The target, a bacterial HIT domain-containing protein: MSFLLHPRLDADTVVLGELPLCRVLLSLDGRYPWVVLVPRREGIREIHELSTEDRAVLVEECAAISQAMQTTLSADKMNVAALGNMVPQLHVHVVARYEGDDAWPGAIWGAHPPLSYLGEQRAARIAQLRAAFGDIVAFEPGAERPE

The starting design, a 94-residue minibinder: SERARERELQRLNKELVERAVDIIDRHGDSDELRRVLRDAERVFRGEPDWLISFVARLMRAAERSGSEDRVISLLEEFPDLWRAHQDLGRPSYI

Folding the sequences together gives this model.
Amino acid sequence: MSFLLHPRLDADTVVLGELPLCRVLLSLDGRYPWVVLVPRREGIREIHELSTEDRAVLVEECAAISQAMQTTLSADKMNVAALGNMVPQLHVHVVARYEGDDAWPGAIWGAHPPLSYLGEQRAARIAQLRAAFGDIVAFEPGAERPE
Amino acid sequence: SERARERELQRLNKELVERAVDIIDRHGDSDELRRVLRDAERVFRGEPDWLISFVARLMRAAERSGSEDRVISLLEEFPDLWRAHQDLGRPSYI
């Protein structure tokens, strides 16, 4: 109830599900397998504003998501970053990287314009990631909703 | 307060999106949709992030129902909504 997702994050993502602390989102930029975690804490903009307990939970949730993504997607590396100049609500990017991807070895932010998912690709990625995250304790997949 | 305003904008966005998506899903009359679009432009005046969120939701419904061209044509009639639609194609770097 009290947690409000920033409208720009809402516009750029679809919900995969919920962990105890974070809402788990998929970026609509299909160029990379790109998940975003948003701690459901009102008014939090920076990691240091979280309680010590919540910071620890955030790290564990990032690690669990990162591990599940790397395993299921066979990623060469995982990138984890928090960037908040445009959207100040605290959110953490978790991105699967491949040596042949469009930005390798650089960071993805600012590298290329977004690439929309085509046809059934978005639905397939959602199903794949929800299945992979289902092995994480306390992950609750999001219900399909009209968008 | 600023928090109260944000919650009111979220409530209005939910209501406006539900009205618009219902019309799009049932292939409703263009004038029905225009009324919702006019309301959204008034409510979200000066709120580009909310306009973008609203339009993003509409375009997902339009894609699902196969009515993208019609919805885009209607958005073009509203300057702020049209700008928001154009901004969907630009990187935001979140």

The site took in the target's N-terminal stretch from L4 to V14, where nonpolar L4, P7 and A11 sit among charged R8 and D10. It also included the target's L83 to H91 loop, its strand residue H93, and its loop around G110. All structures here were computed, and each change in binding reflects a model's view of the interface, not a measurement. Below, residues belong to the binder unless marked as the target's, and "the parent" is the best design so far.

In round 1, the binder bearing R3K, E63K and I94W was predicted to underperform the starting design. These swapped one cation for another near the N-terminus, reversed a charge in helix 3 and enlarged the C-terminal residue. Neither design could be placed reliably on the target, so contacts could not explain the drop.

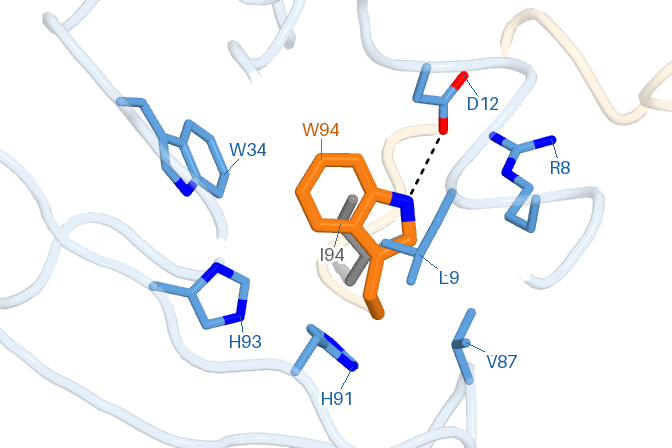
I94W near target W34, V87, H91 and H93, with the old side chain gray, the new one orange and target residues blue. Only one of the repeated predictions is pictured each time, with dashes for its possible hydrogen bonds; some don't hold up in repeat predictions, and the text doesn't count them.

Round 2 made R7M and R57A, and modelled recognition of the target deteriorated. Helices 1 and 3 each gave up an arginine for a nonpolar residue, and the binding mode remained uncertain.

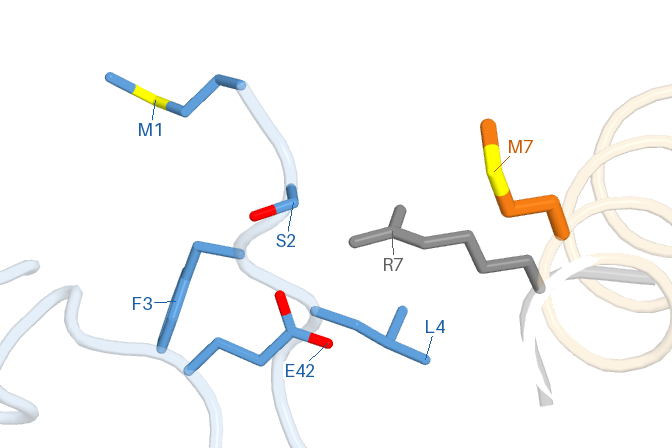
R7M beside target S2, F3, L4 and E42.

For Q10Y, D49Q and A61N in round 3, predicted binding was lower. Helix 1 gained an aromatic ring, while helix 3 traded an acid and a methyl group for amides. With no dependable complex, I could not assign blame.

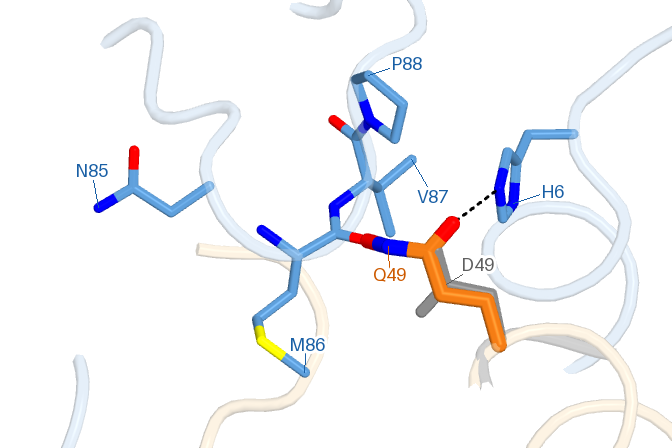
D49Q near target H6 and N85 to P88, with the old binder laid onto the new pose.

In round 4, the variant with R60H and S92D fell behind the parent in the model. Replacing an arginine in helix 3 and adding an acid to the C-terminal tail made the binder more negative without settling where it sat.

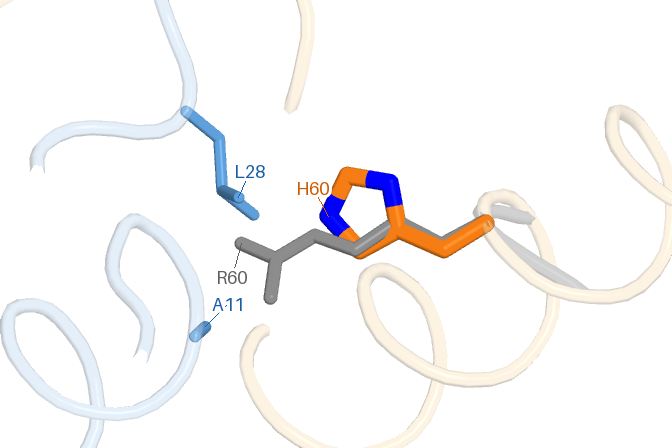
R60H near target A11 and L28, with the old binder superposed on the new pose.

With S53F, A61N and R64H in round 5, recognition was expected to deteriorate. All lay in helix 3, where a small hydroxyl side chain became a bulky ring and another arginine was lost. No trustworthy interface emerged.

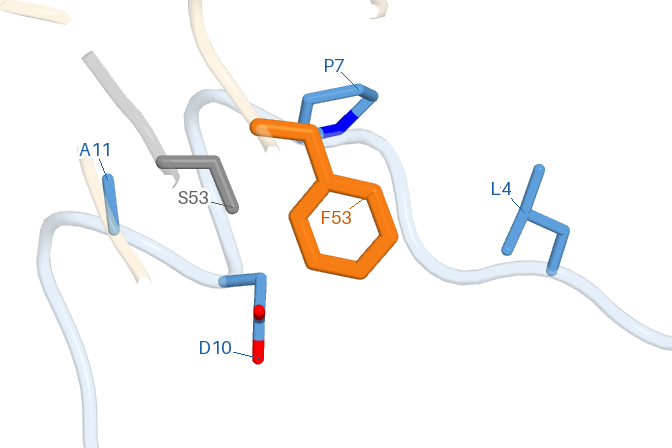
S53F with target L4, P7, D10 and A11.

For round 6's W50Y, S53Y and Y93Q, computed binding was lower. Helix 3 received a smaller aromatic at 50 and a new one at 53, while the tail lost its ring. The docking was too uncertain to interpret.

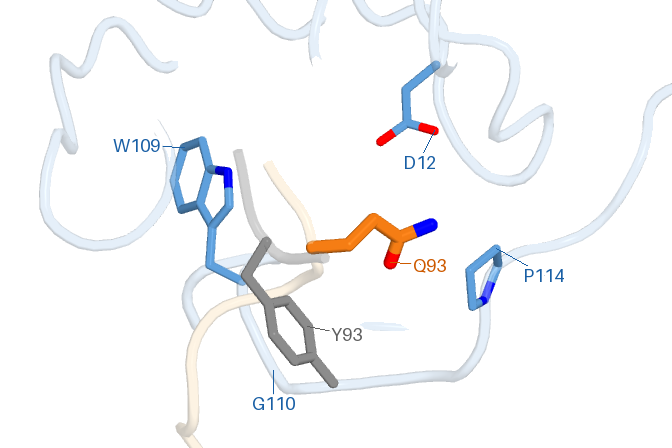
Y93Q near target D12, W109, G110 and P114.

In round 7, the binder carrying A56L and R60L was predicted to do worse than the parent. A greasier helix 3 did not produce a defined complex, and the starting design stayed in place.

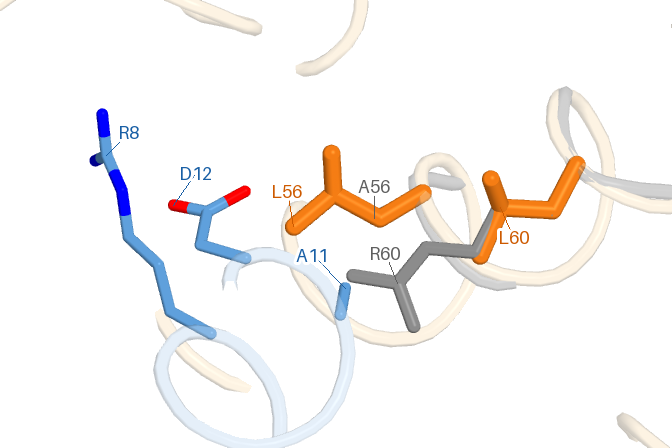
R60L and A56L near target R8, A11 and D12, with the old binder laid onto the new pose.

Round 8 introduced R3S and W50Y, and predicted recognition improved. A credible complex now appeared, with Y50 in helix 3 resting on target P7 and S3 in the N-terminal loop just grazing target E42. Aromatic rings pair well with proline, which made Y50 a plausible contributor, but neither mutation was tested alone, and W50Y had been part of a losing set in round 6. Both were carried forward.

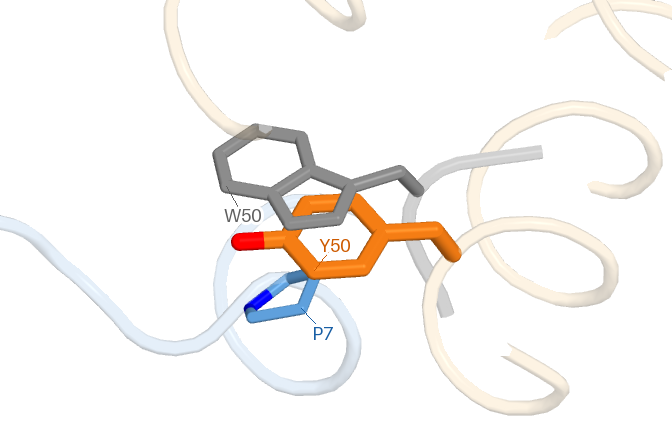
W50Y beside target P7.

For S3K and S53W in round 9, modelled binding was far lower. In the parent, S53 in helix 3 lay against target P7 and hydrogen-bonded to its backbone, whereas S3 was peripheral. The variant lost its defined placement. Tryptophan may have been too large for that close approach, though the lysine could also have mattered.

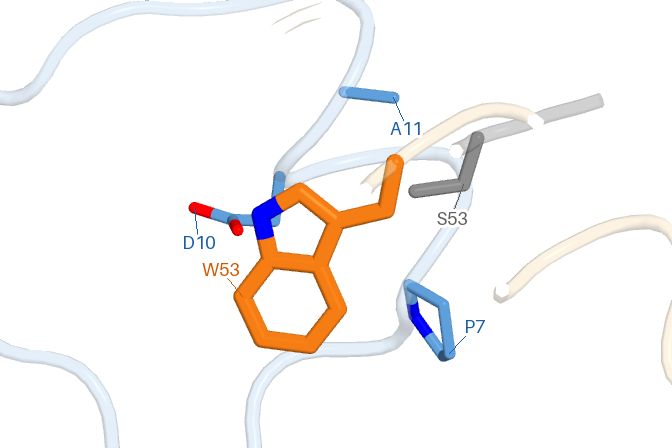
S53W with target P7, D10 and A11.

In round 10, the binder bearing E6V, R57N and S92Q fell far short of the parent in the prediction. R57 had formed a salt bridge and a backbone-directed hydrogen bond with target D10, S92 had paired backbone to backbone with target G110, and E6 had only brushed target L4 and P7. Asparagine lacks arginine's reach and charge, one possible reason the variant no longer docked convincingly.

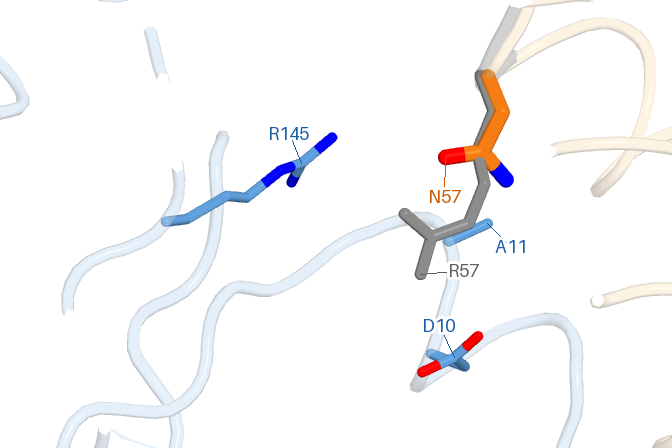
R57N near target D10, A11 and R145, with the variant laid onto the earlier design's pose.

With S3R, S53Y and Y93R in round 11, computed recognition deteriorated sharply. Y93 had leaned on target M86 and G110, and the variant had no clear binding mode. Crowding at 53 again fitted the result, but so did putting a charge in place of the tail's ring.

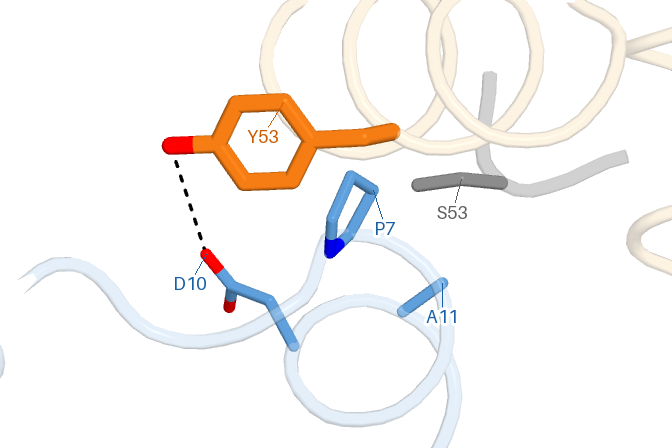
S53Y with target P7, D10 and A11.

For N13F and I94D in round 12, predicted binding was much lower. N13 in helix 1 had made no lasting contact. I94 had touched target V87 while its backbone hydrogen-bonded to target H91 and H93. Losing that nonpolar contact may have hurt, but the variant's position was too uncertain to tell.

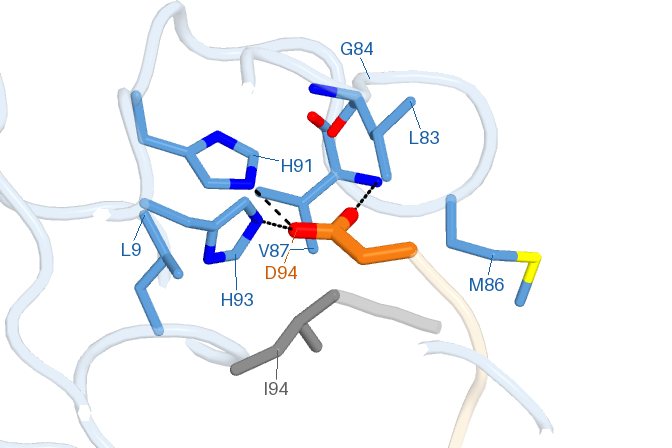
I94D among target L83, M86, V87, H91 and H93.

In round 13, the binder with R7A, Q10F and D22R was predicted to perform like the parent. In helix 1, R7 and Q10 lost their hydrogen bonds to the backbone of target S2 and L5, respectively. F10 still lay against target L4, A7 skimmed it, and position 22 stayed out of contact. In the tail, S92 gained contacts with target W34 and H112, while I94 left target V87. Gains and losses may have cancelled, and the parent was retained.

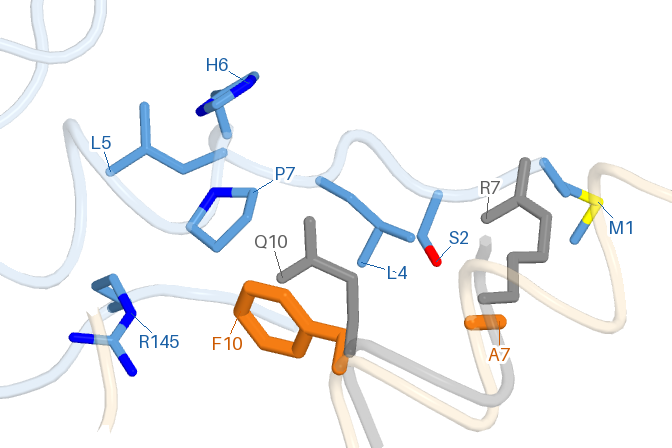
Q10F and R7A near target S2, L4, L5 and P7.

Round 14 made D49L and R57K, and modelled recognition worsened greatly. D49 in helix 3 had sat against target H6 and R8, forming a salt bridge with the latter that leucine cannot make. Lysine kept the charge at 57 but not arginine's forked hydrogen-bonding group. Either change could explain why the complex became ill-defined.

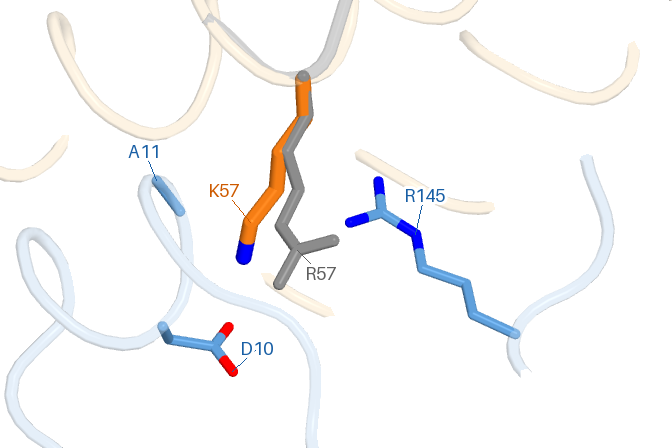
R57K near target D10, A11 and R145, with the variant superposed on the earlier design's pose.

For Q10Y, K14H and I94D in round 15, predicted binding was higher. The binder shifted, and H14 in helix 1 hydrogen-bonded to target D10, where K14 had lacked a steady partner. Y10 kept the contact with target L4 but not glutamine's hydrogen bond. R57 moved away from the like charge of target R145. Meanwhile, D94 held no stable contact, and P91 came off target G110 and H112. Gains around helix 1 perhaps outweighed the looser tail. All three mutations entered the parent.

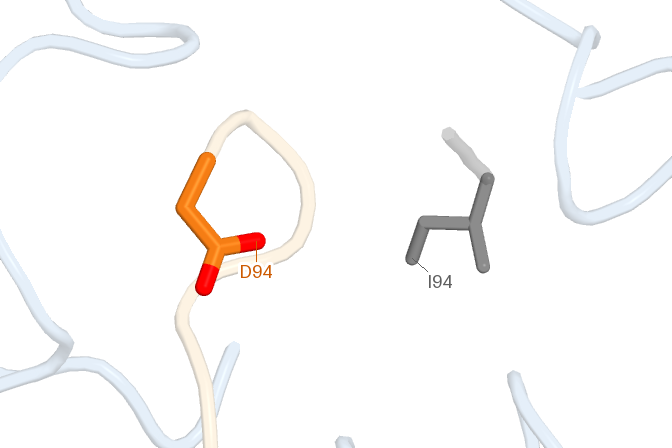
I94D with the old binder laid onto the new pose and no target residue close enough to draw.

In round 16, the binder bearing D49H and R57L was expected to underperform the parent by a wide margin. D49 had hydrogen-bonded to target H6 and touched target R8, while R57 had bridged to target D10. With both charges replaced, no reliable placement remained, suggesting again that at least one of these polar contacts mattered.

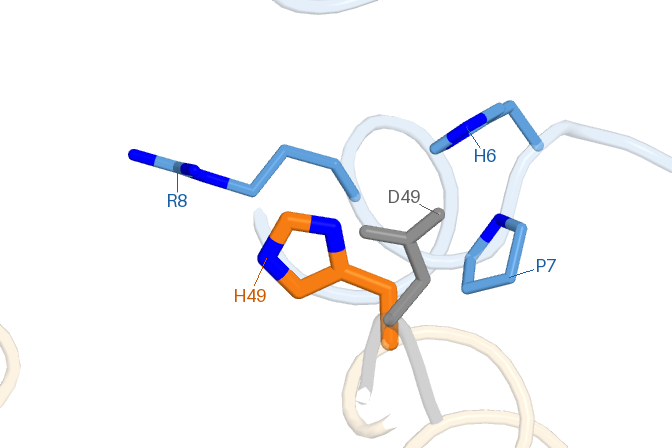
D49H beside target H6, P7 and R8.

With N13F and V43A in round 17, predicted recognition improved greatly. Unlike the asparagine, F13 reached the target, covering its P7 and D10. Position 43 in helix 2 made no steady contact before or after. The binder shifted again: R7 gained a salt bridge to target E42, Y10 met target H6 as D49 left it, and E6 withdrew from target L4. Extra aromatic cover over the proline was an appealing explanation, though V43A could have acted indirectly. Both were kept. N13F and I94D had fared badly together in round 12, so their value apparently depended on the surrounding sequence.

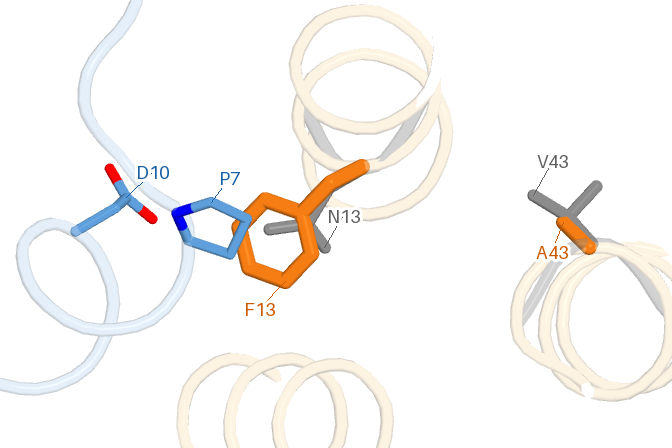
N13F and V43A with target P7 and D10, the old binder laid onto the new pose.

For H14Q and D94I in round 18, computed binding was far lower. In the new parent, H14 lay against target L4, L5 and D10 and hydrogen-bonded to the backbone of target L5. D94 had settled into a loop, hydrogen-bonding to the backbone of target N85, M86 and V87. Backbone amides can cradle a carboxylate as they cannot an isoleucine side chain, and glutamine lacks histidine's flat ring. Either loss could have left the variant without a dependable fit.

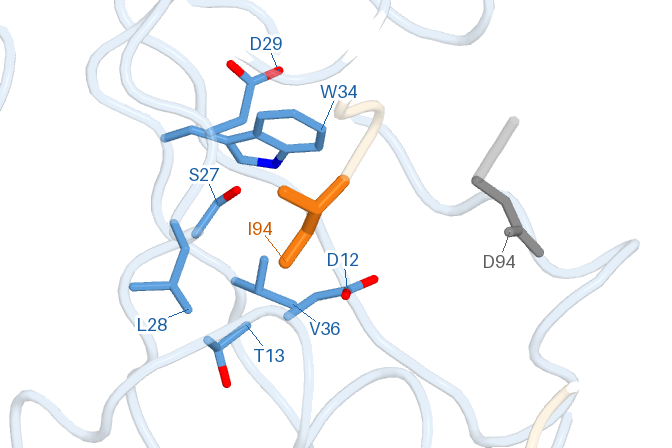
D94I near target D12, L28, D29 and W34, with the variant laid onto the earlier design's pose.

The best design overall came from round 17: SESARERELYRLFHELVERAVDIIDRHGDSDELRRVLRDAERAFRGEPDYLISFVARLMRAAERSGSEDRVISLLEEFPDLWRAHQDLGRPSYD

It carried R3S, Q10Y, N13F, K14H, V43A, W50Y and I94D, with a confidently modelled interface and far better predicted binding than the start.

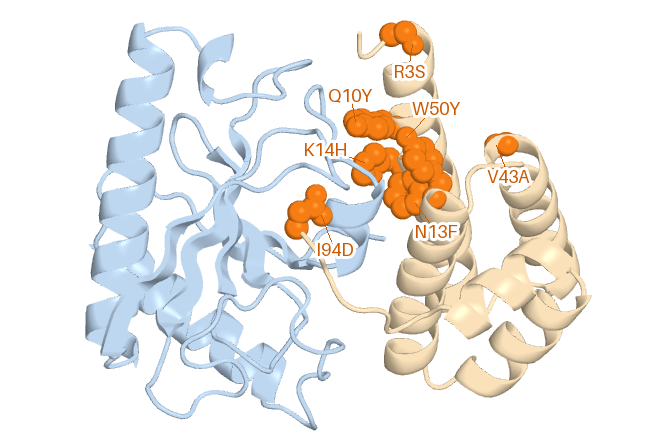
The final complex, with the target pale blue, the binder pale orange and side chains that differ from the start as orange spheres.

For this target, the predictions favored rings around its N-terminal stretch: Y10, F13 and Y50 around target P7, with H14 against target L4, L5 and D10. They favored a small serine at 53, also beside that proline. Arginines supplied polar contacts, with R7 pairing with target E42, R57 with target D10 and E147, and R60 reaching the backbone of target A11 and T13. In the tail, P91, S92 and Y93 lay along the target's G110 loop, and an aspartate at 94 suited the backbone of target N85 to V87 in the final arrangement.

The predictions disfavored bulky aromatics at 53 and replacements of D49, R57 or Y93. Those changes always came with other mutations, so each is a caution about the position, and none was isolated as the cause.